# Designing a nanobody against a PqqD family protein

The target is a PqqD family protein from unclassified Candidatus Latescibacteria.

Target sequence: MLRKKIRISREQMLGSRPVRNQVLEWKRKDNKVLIVFRRKQSKSIGFLSKIFHIPEKKVVELDSLGARVWQMCDGQHTVEKMIEALVAENKLEYKEAEVALVQFLKTLAQKRMIAFQVPTQRPRKFESAEDK

Starting nanobody, numbered sequentially along the chain: EVQLVESGGGLVQPGGSLRLSCAASGSILRYYPTAWYRQAPGKGRELVAGITPGGSTAYADSVKGRFTISRDNAKNTLYLQMNSLRPEDTAVYYCAFEDGDEEQDPLIIYWGQGTLVTVSS

Backbone model:
Amino acid sequence: MLRKKIRISREQMLGSRPVRNQVLEWKRKDNKVLIVFRRKQSKSIGFLSKIFHIPEKKVVELDSLGARVWQMCDGQHTVEKMIEALVAENKLEYKEAEVALVQFLKTLAQKRMIAFQVPTQRPRKFESAEDK
Amino acid sequence: EVQLVESGGGLVQPGGSLRLSCAASGSILRYYPTAWYRQAPGKGRELVAGITPGGSTAYADSVKGRFTISRDNAKNTLYLQMNSLRPEDTAVYYCAFEDGDEEQDPLIIYWGQGTLVTVSS
Repeated sequence: MLRKKIRISREQMLGSRPVRNQVLEWKRKDNKVLIVFRRKQSKSIGFLSKIFHIPEKKVVELDSLGARVWQMCDGQHTVEKMIEALVAENKLEYKEAEVALVQFLKTLAQKRMIAFQVPTQRPRKFESAEDK
Repeated sequence: EVQLVESGGGLVQPGGSLRLSCAASGSILRYYPTAWYRQAPGKGRELVAGITPGGSTAYADSVKGRFTISRDNAKNTLYLQMNSLRPEDTAVYYCAFEDGDEEQDPLIIYWGQGTLVTVSS
């Protein structure tokens, strides 16, 4: 039997905390973000599985919305909080924002520009007696 | 259920040593890249050291020569030997694994609850 592929639920996705790949250089310019990809010969690490596949040079520019998302990928925001921020800031319907954001984040994670951070142990929540 | 449980943290004087352990469920160490991360107070979480299923290792520049990542696949345990500890090594240390081997899969990092390392006089 080959290893079982791990799948995450919608709830796990919403509770995950996207984080930027620490080996990428980026800078803010006005309401945009410029991300610089460089081929690395050093043993610096970010996301182990893909650190040696970055093109020698490439510059990616994120528009104002993508830049906002990129800045929230600091490992401190859940996807749910990021959706709420985009809904409030852009007067979007929650479901529209969720679909668009999750697709965008998955694309960034496929390119190894970010990673989704998922805890392996469920944090114990403080629950009221009404939740029994 | 996938579990990662860290242990071995504590208080140590500068120049001292600690060995962290991470008990992993299933065969995670055989099939997934695994790593230690740390988060100092008021800072973001940073990757410290990693090891691939094939045994290749990599280290953050700040810990090279002082820290060693290793594993015991038979015990499903990941280790971090930390020598020559400095106050700036003070952090919560997390065991983690990466899922995203295939080019089109999004990169996902799973981690445990952490173990505190304090380096102080």

All structures and binding outcomes here are computed predictions, not measurements.

## CDR1 and the start of CDR3

Problem 1. If I introduce T34K and G100I into the binder, does predicted binding go down?

Solution. Yes, it drops sharply, so the starting design remains the running best. Binder T34 grazes target L48, and the backbone of binder G100 hydrogen-bonds to target R112. The variant has no reliable bound structure. Both new side chains are larger and may not fit, but we cannot separate their effects.

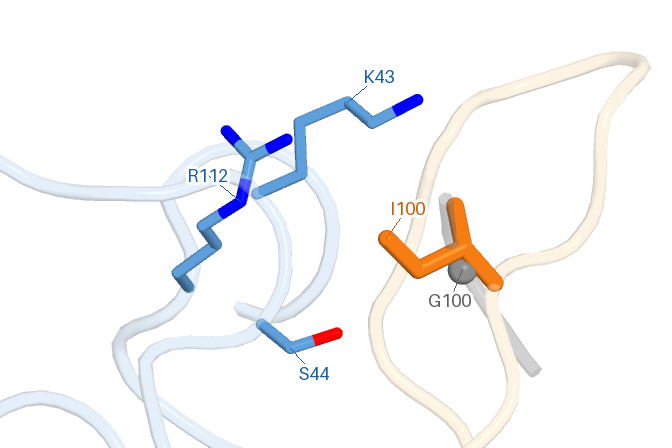
G100I near target K43, S44 and R112, with the old side chain gray, the new one orange and the target blue. Throughout, dashed lines are the polar contacts of just the one model drawn; some don't hold up in repeat predictions, and the text doesn't count them.

Problem 2. What does E98L do to predicted affinity?

Solution. It leaves it about the same, and we keep E98. This glutamate rests against target F47 and L48 and hydrogen-bonds to S49 and the L48 backbone. With leucine the binder shifts: position 98 meets target F52, binder P33 trades target L48 for I51, and packing against target I45 is lost. Gains and losses seem to cancel.

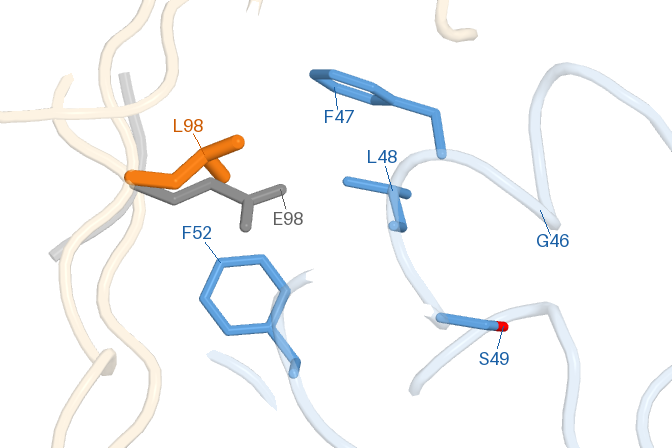
E98L beside target F47, L48, S49 and F52.

## CDR3 along the target's strand and loops

Problem 3. Does L107I leave modelled binding better or worse than the running best?

Solution. Far worse. Binder L107 nestles against target F47, R112 and A115, while its backbone hydrogen-bonds to those of target A109 and F116. The isoleucine version cannot be placed with any certainty. Isoleucine is just as large and similarly hydrophobic, but it branches nearer the backbone, so shape probably matters here.

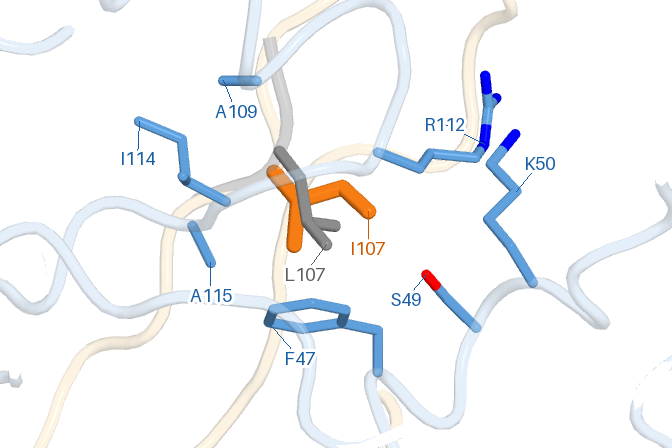
L107I among target F47, A109, R112 and A115.

Problem 4. Is the version with E103G and L107P expected to be a better binder than the running best?

Solution. No, it is predicted to be much poorer, and no convincing complex emerges. Binder E103 only brushes target Q110 and R112, whereas L107 is closely engaged. Proline has no backbone NH to donate a hydrogen bond, which makes L107P the likelier culprit, though this pair alone cannot prove it.

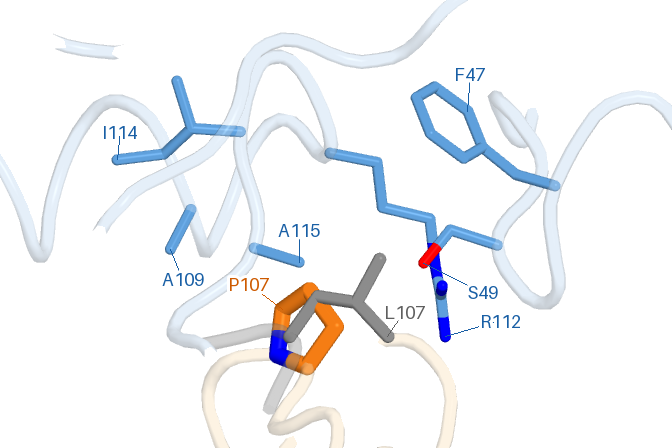
L107P beside target F47, A109, R112 and A115.

Problem 5. What happens to predicted binding if we go with D99P?

Solution. It gets weaker. Binder D99 makes only glancing contact with target R3 and I6, and proline sits more snugly against I6. Elsewhere, binder R45 gains a hydrogen bond to target Q22, but binder G100 loses its bond to target R112, and binder Y110 and Q113 lose target I8 and Q121, respectively. Proline's rigidity may bend the loop at its neighbours' expense.

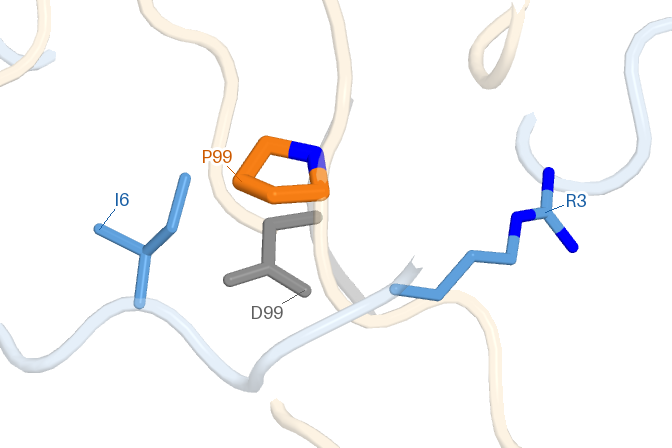
D99P next to target R3 and I6.

Problem 6. If I introduce I109D, does computed binding go down?

Solution. Yes, steeply. Binder I109 covers target F47 and A115, and its backbone pairs with F116 and V118 of the target's strand. With aspartate, no dependable binding mode is found. Burying a charge against nonpolar side chains means stripping away its water, a plausible reason for the loss.

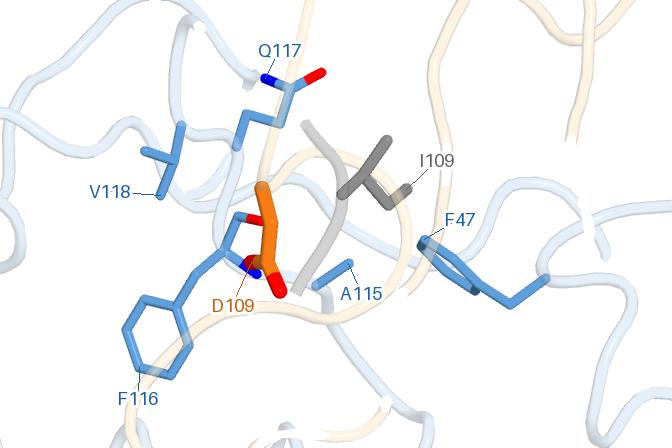
I109D, laid onto the earlier design's pose, with target F47, A115, F116 and V118.

Problem 7. What do E103D and I108S together do to predicted affinity?

Solution. They reduce it greatly, leaving no trustworthy complex to inspect. E103D keeps the charge of a peripheral residue. Binder I108, however, lies against the hydrophobic patch of target I8, F116 and V118, which a small, polar serine would cover poorly. That points to I108S, although it is not tested alone.

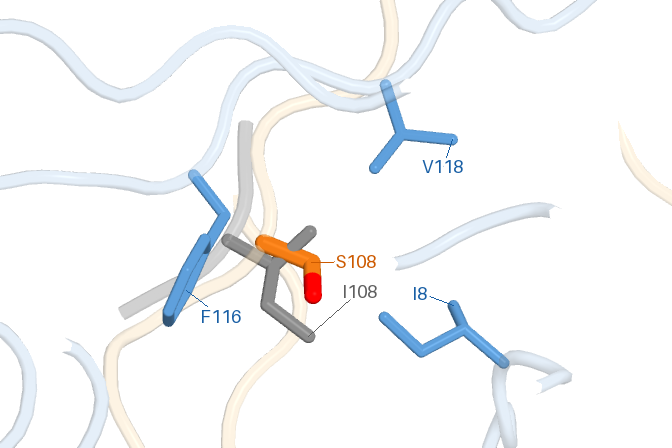
I108S, laid onto the earlier design's pose, facing target I8, F116 and V118.

Problem 8. Tell me whether D105S with I109P makes modelled binding better or worse.

Solution. Much worse. Binder D105 forms a salt bridge with target K5, which serine cannot do. Proline at binder position 109 removes a backbone NH where the two chains pair. Either loss could explain why the variant finds no clear seat on the target.

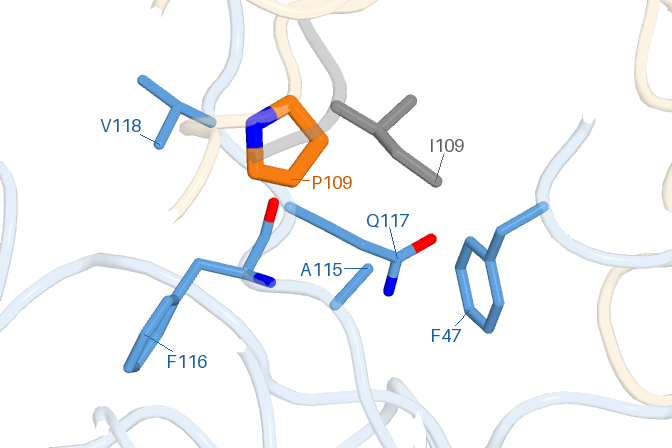
I109P, laid onto the earlier design's pose, by target F47, A115, F116 and V118.

Problem 9. Is L107P on its own predicted to give a better binder than the running best?

Solution. No, the prediction is a far poorer binder, with no well-defined complex. So L107P suffices for a loss like that of step 4, without E103G. Proline probably disrupts both leucine's packing and its backbone pairing. Since isoleucine keeps the NH and also fails, the missing donor is unlikely to be the whole story.

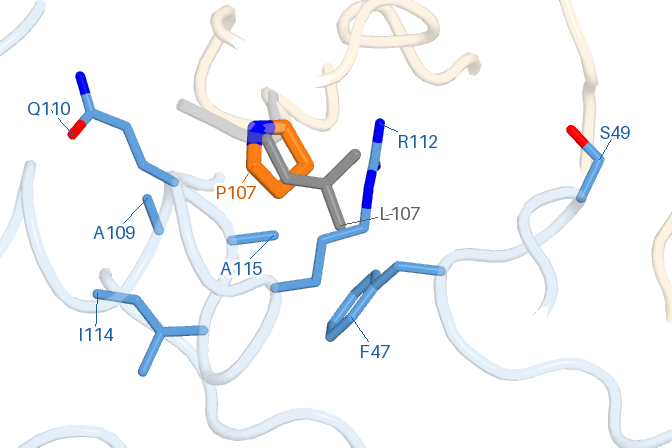
L107P among target F47, A109, Q110, R112 and A115.

Problem 10. What happens to predicted binding if we combine D105N and L107P?

Solution. It gets much weaker, and the binder's placement is again uncertain. Asparagine gives up the charge that pairs with target K5. But L107P is already so damaging alone that we learn little about binder position 105.

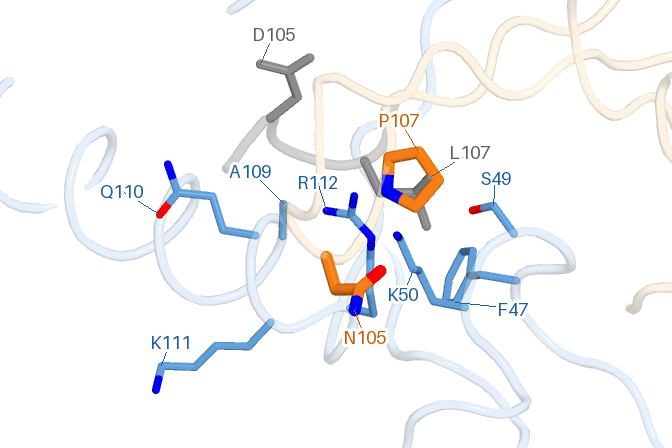
L107P and D105N, laid onto the earlier design's pose, near target F47, A109, Q110 and R112.

## Across the three CDRs

Problem 11. If I introduce G50A and P106K, does modelled binding go down?

Solution. Yes, it falls a long way. Binder G50, in CDR2, skims target I45 and L48. Binder P106 leans on K106 and Q110 of a target helix, and on target F116. Lysine would bring a positive charge near the target's own lysine, while alanine might crowd CDR2. Without a credible complex, both ideas remain conjecture.

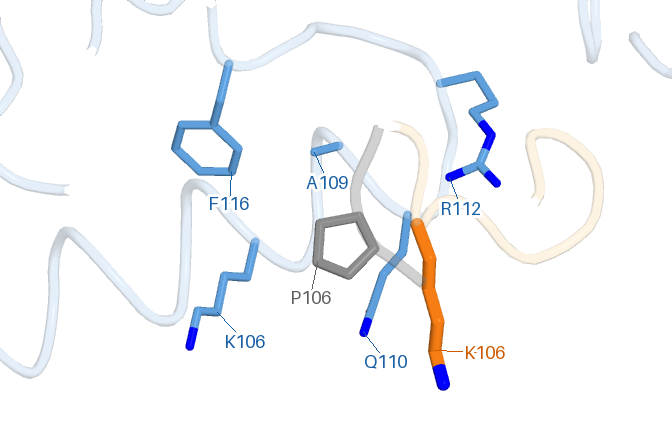
Binder P106K, laid onto the earlier design's pose, near target K106, Q110, R112 and F116.

Problem 12. What do Y31F and Y59G do to expected affinity?

Solution. They leave it roughly unchanged, and neither is kept. Binder position 31 touches target R3 only lightly with either ring, and glycine at 59 gives up a faint contact with target I45. Elsewhere, packing is gained on target I6 and lost on I45 and Q121. Neither tyrosine appears essential.

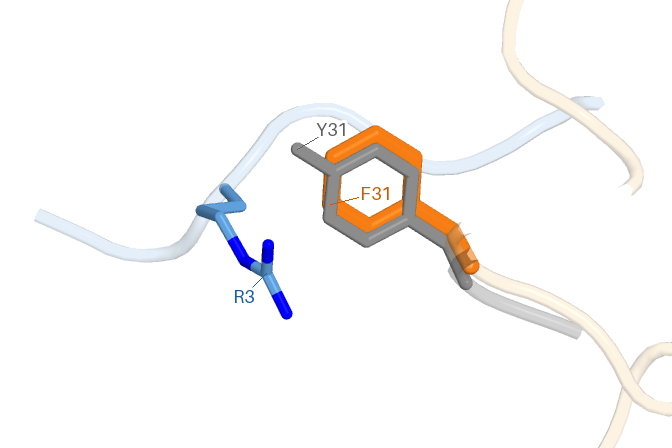
Y31F beside target R3.

Problem 13. Do F97L and I108S leave predicted binding better or worse?

Solution. Far worse, so the running best is still the starting design. Binder F97 presses on target I6, and binder I108 on target I8, F116 and V118. With both side chains shrunk, no reliable arrangement appears. I108S has now featured in two large losses, which deepens our suspicion without clearing F97L.

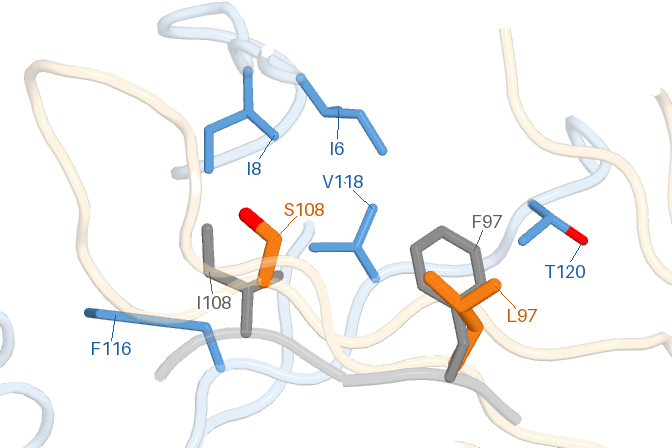
I108S and F97L, laid onto the earlier design's pose, with target I6, I8, F116 and V118.

Problem 14. Is the A58V version a better predicted binder than the running best?

Solution. Yes, and it becomes the new running best. Binder A58, in CDR2, rests on target I45, whereas valine merely brushes target L48. Farther away, binder V2 gains packing against target I6. The binder may settle a little differently, but these contacts do not clearly explain the gain.

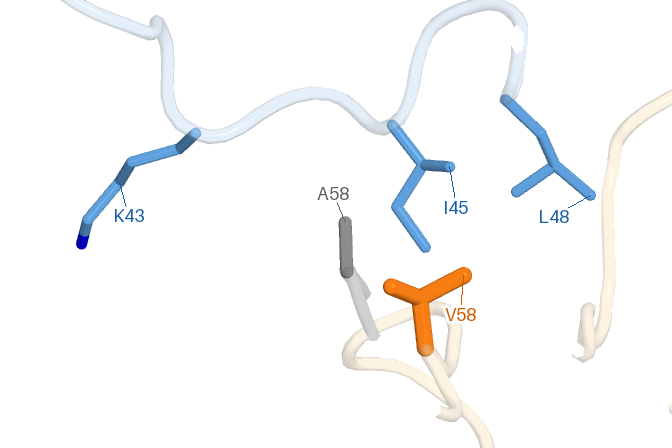
A58V near target K43, I45 and L48.

Problem 15. Keeping A58V, what happens to predicted binding if we add Y32N and I108F?

Solution. It improves, and both substitutions are kept. Binder Y32 lies against target R3 and I6, while asparagine hardly reaches R3. Binder F108 retains target I8 and F116 and trades V118 for the helix residue M13. Binder Q113 also gains a hydrogen bond to the backbone of target T120. A large aromatic ring may suit the hydrophobic patch, consistent with the losses in both serine variants, but neither substitution can take the credit alone.

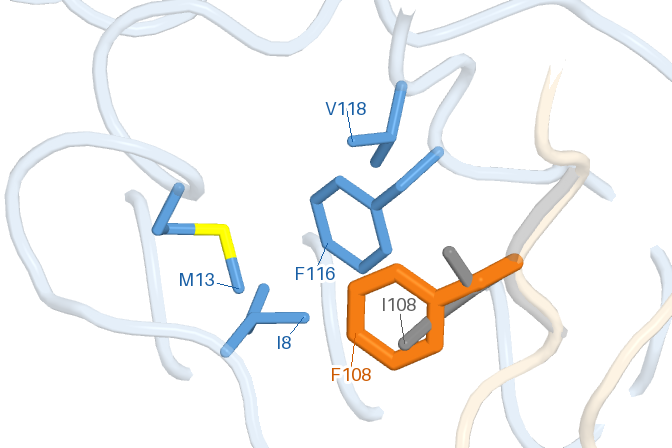
I108F among target I8, M13, F116 and V118.

## The whole interface

The best design overall carries Y32N, A58V and I108F. It is predicted to bind far better than the start, although its modelled interface is only moderately certain.

Final sequence: EVQLVESGGGLVQPGGSLRLSCAASGSILRYNPTAWYRQAPGKGRELVAGITPGGSTVYADSVKGRFTISRDNAKNTLYLQMNSLRPEDTAVYYCAFEDGDEEQDPLFIYWGQGTLVTVSS

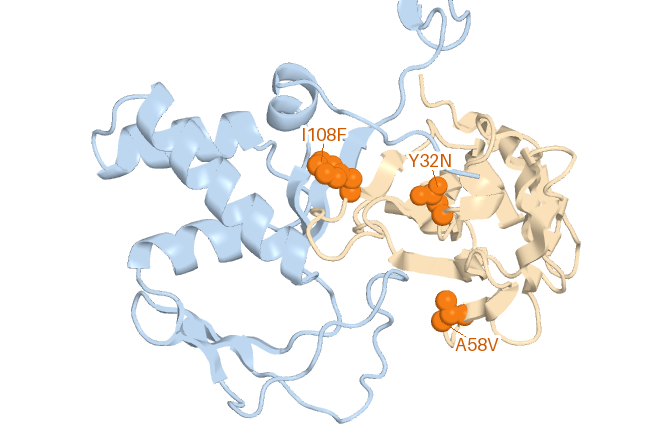
The final complex, with the target pale blue, the binder pale orange and the side chains from Y32N, A58V and I108F as orange spheres.

What, then, does this target want? The predictions favor a binder whose positions 107, 109 and 111 pair backbone to backbone with the target from F116 to T120. Along that stretch they favor hydrophobic side chains: leucine at 107 and isoleucine at 109 against target F47 and A115, and a bulky nonpolar residue at 108 against target I8 and F116.

Around this core, the best design keeps P106 against the target helix, F97 against target I6, and the acidic D101, E102 and D105 facing target R3 and K5, though no step isolates their contributions. Valine is favored over alanine at binder position 58, while positions 31, 32, 59 and 98 appear to tolerate change.

The predictions argue against proline at binder positions 99 and 107, aspartate at 109, and even the modest swap to isoleucine at 107. From paired substitutions only, they also caution against serine at 108 and proline at 109.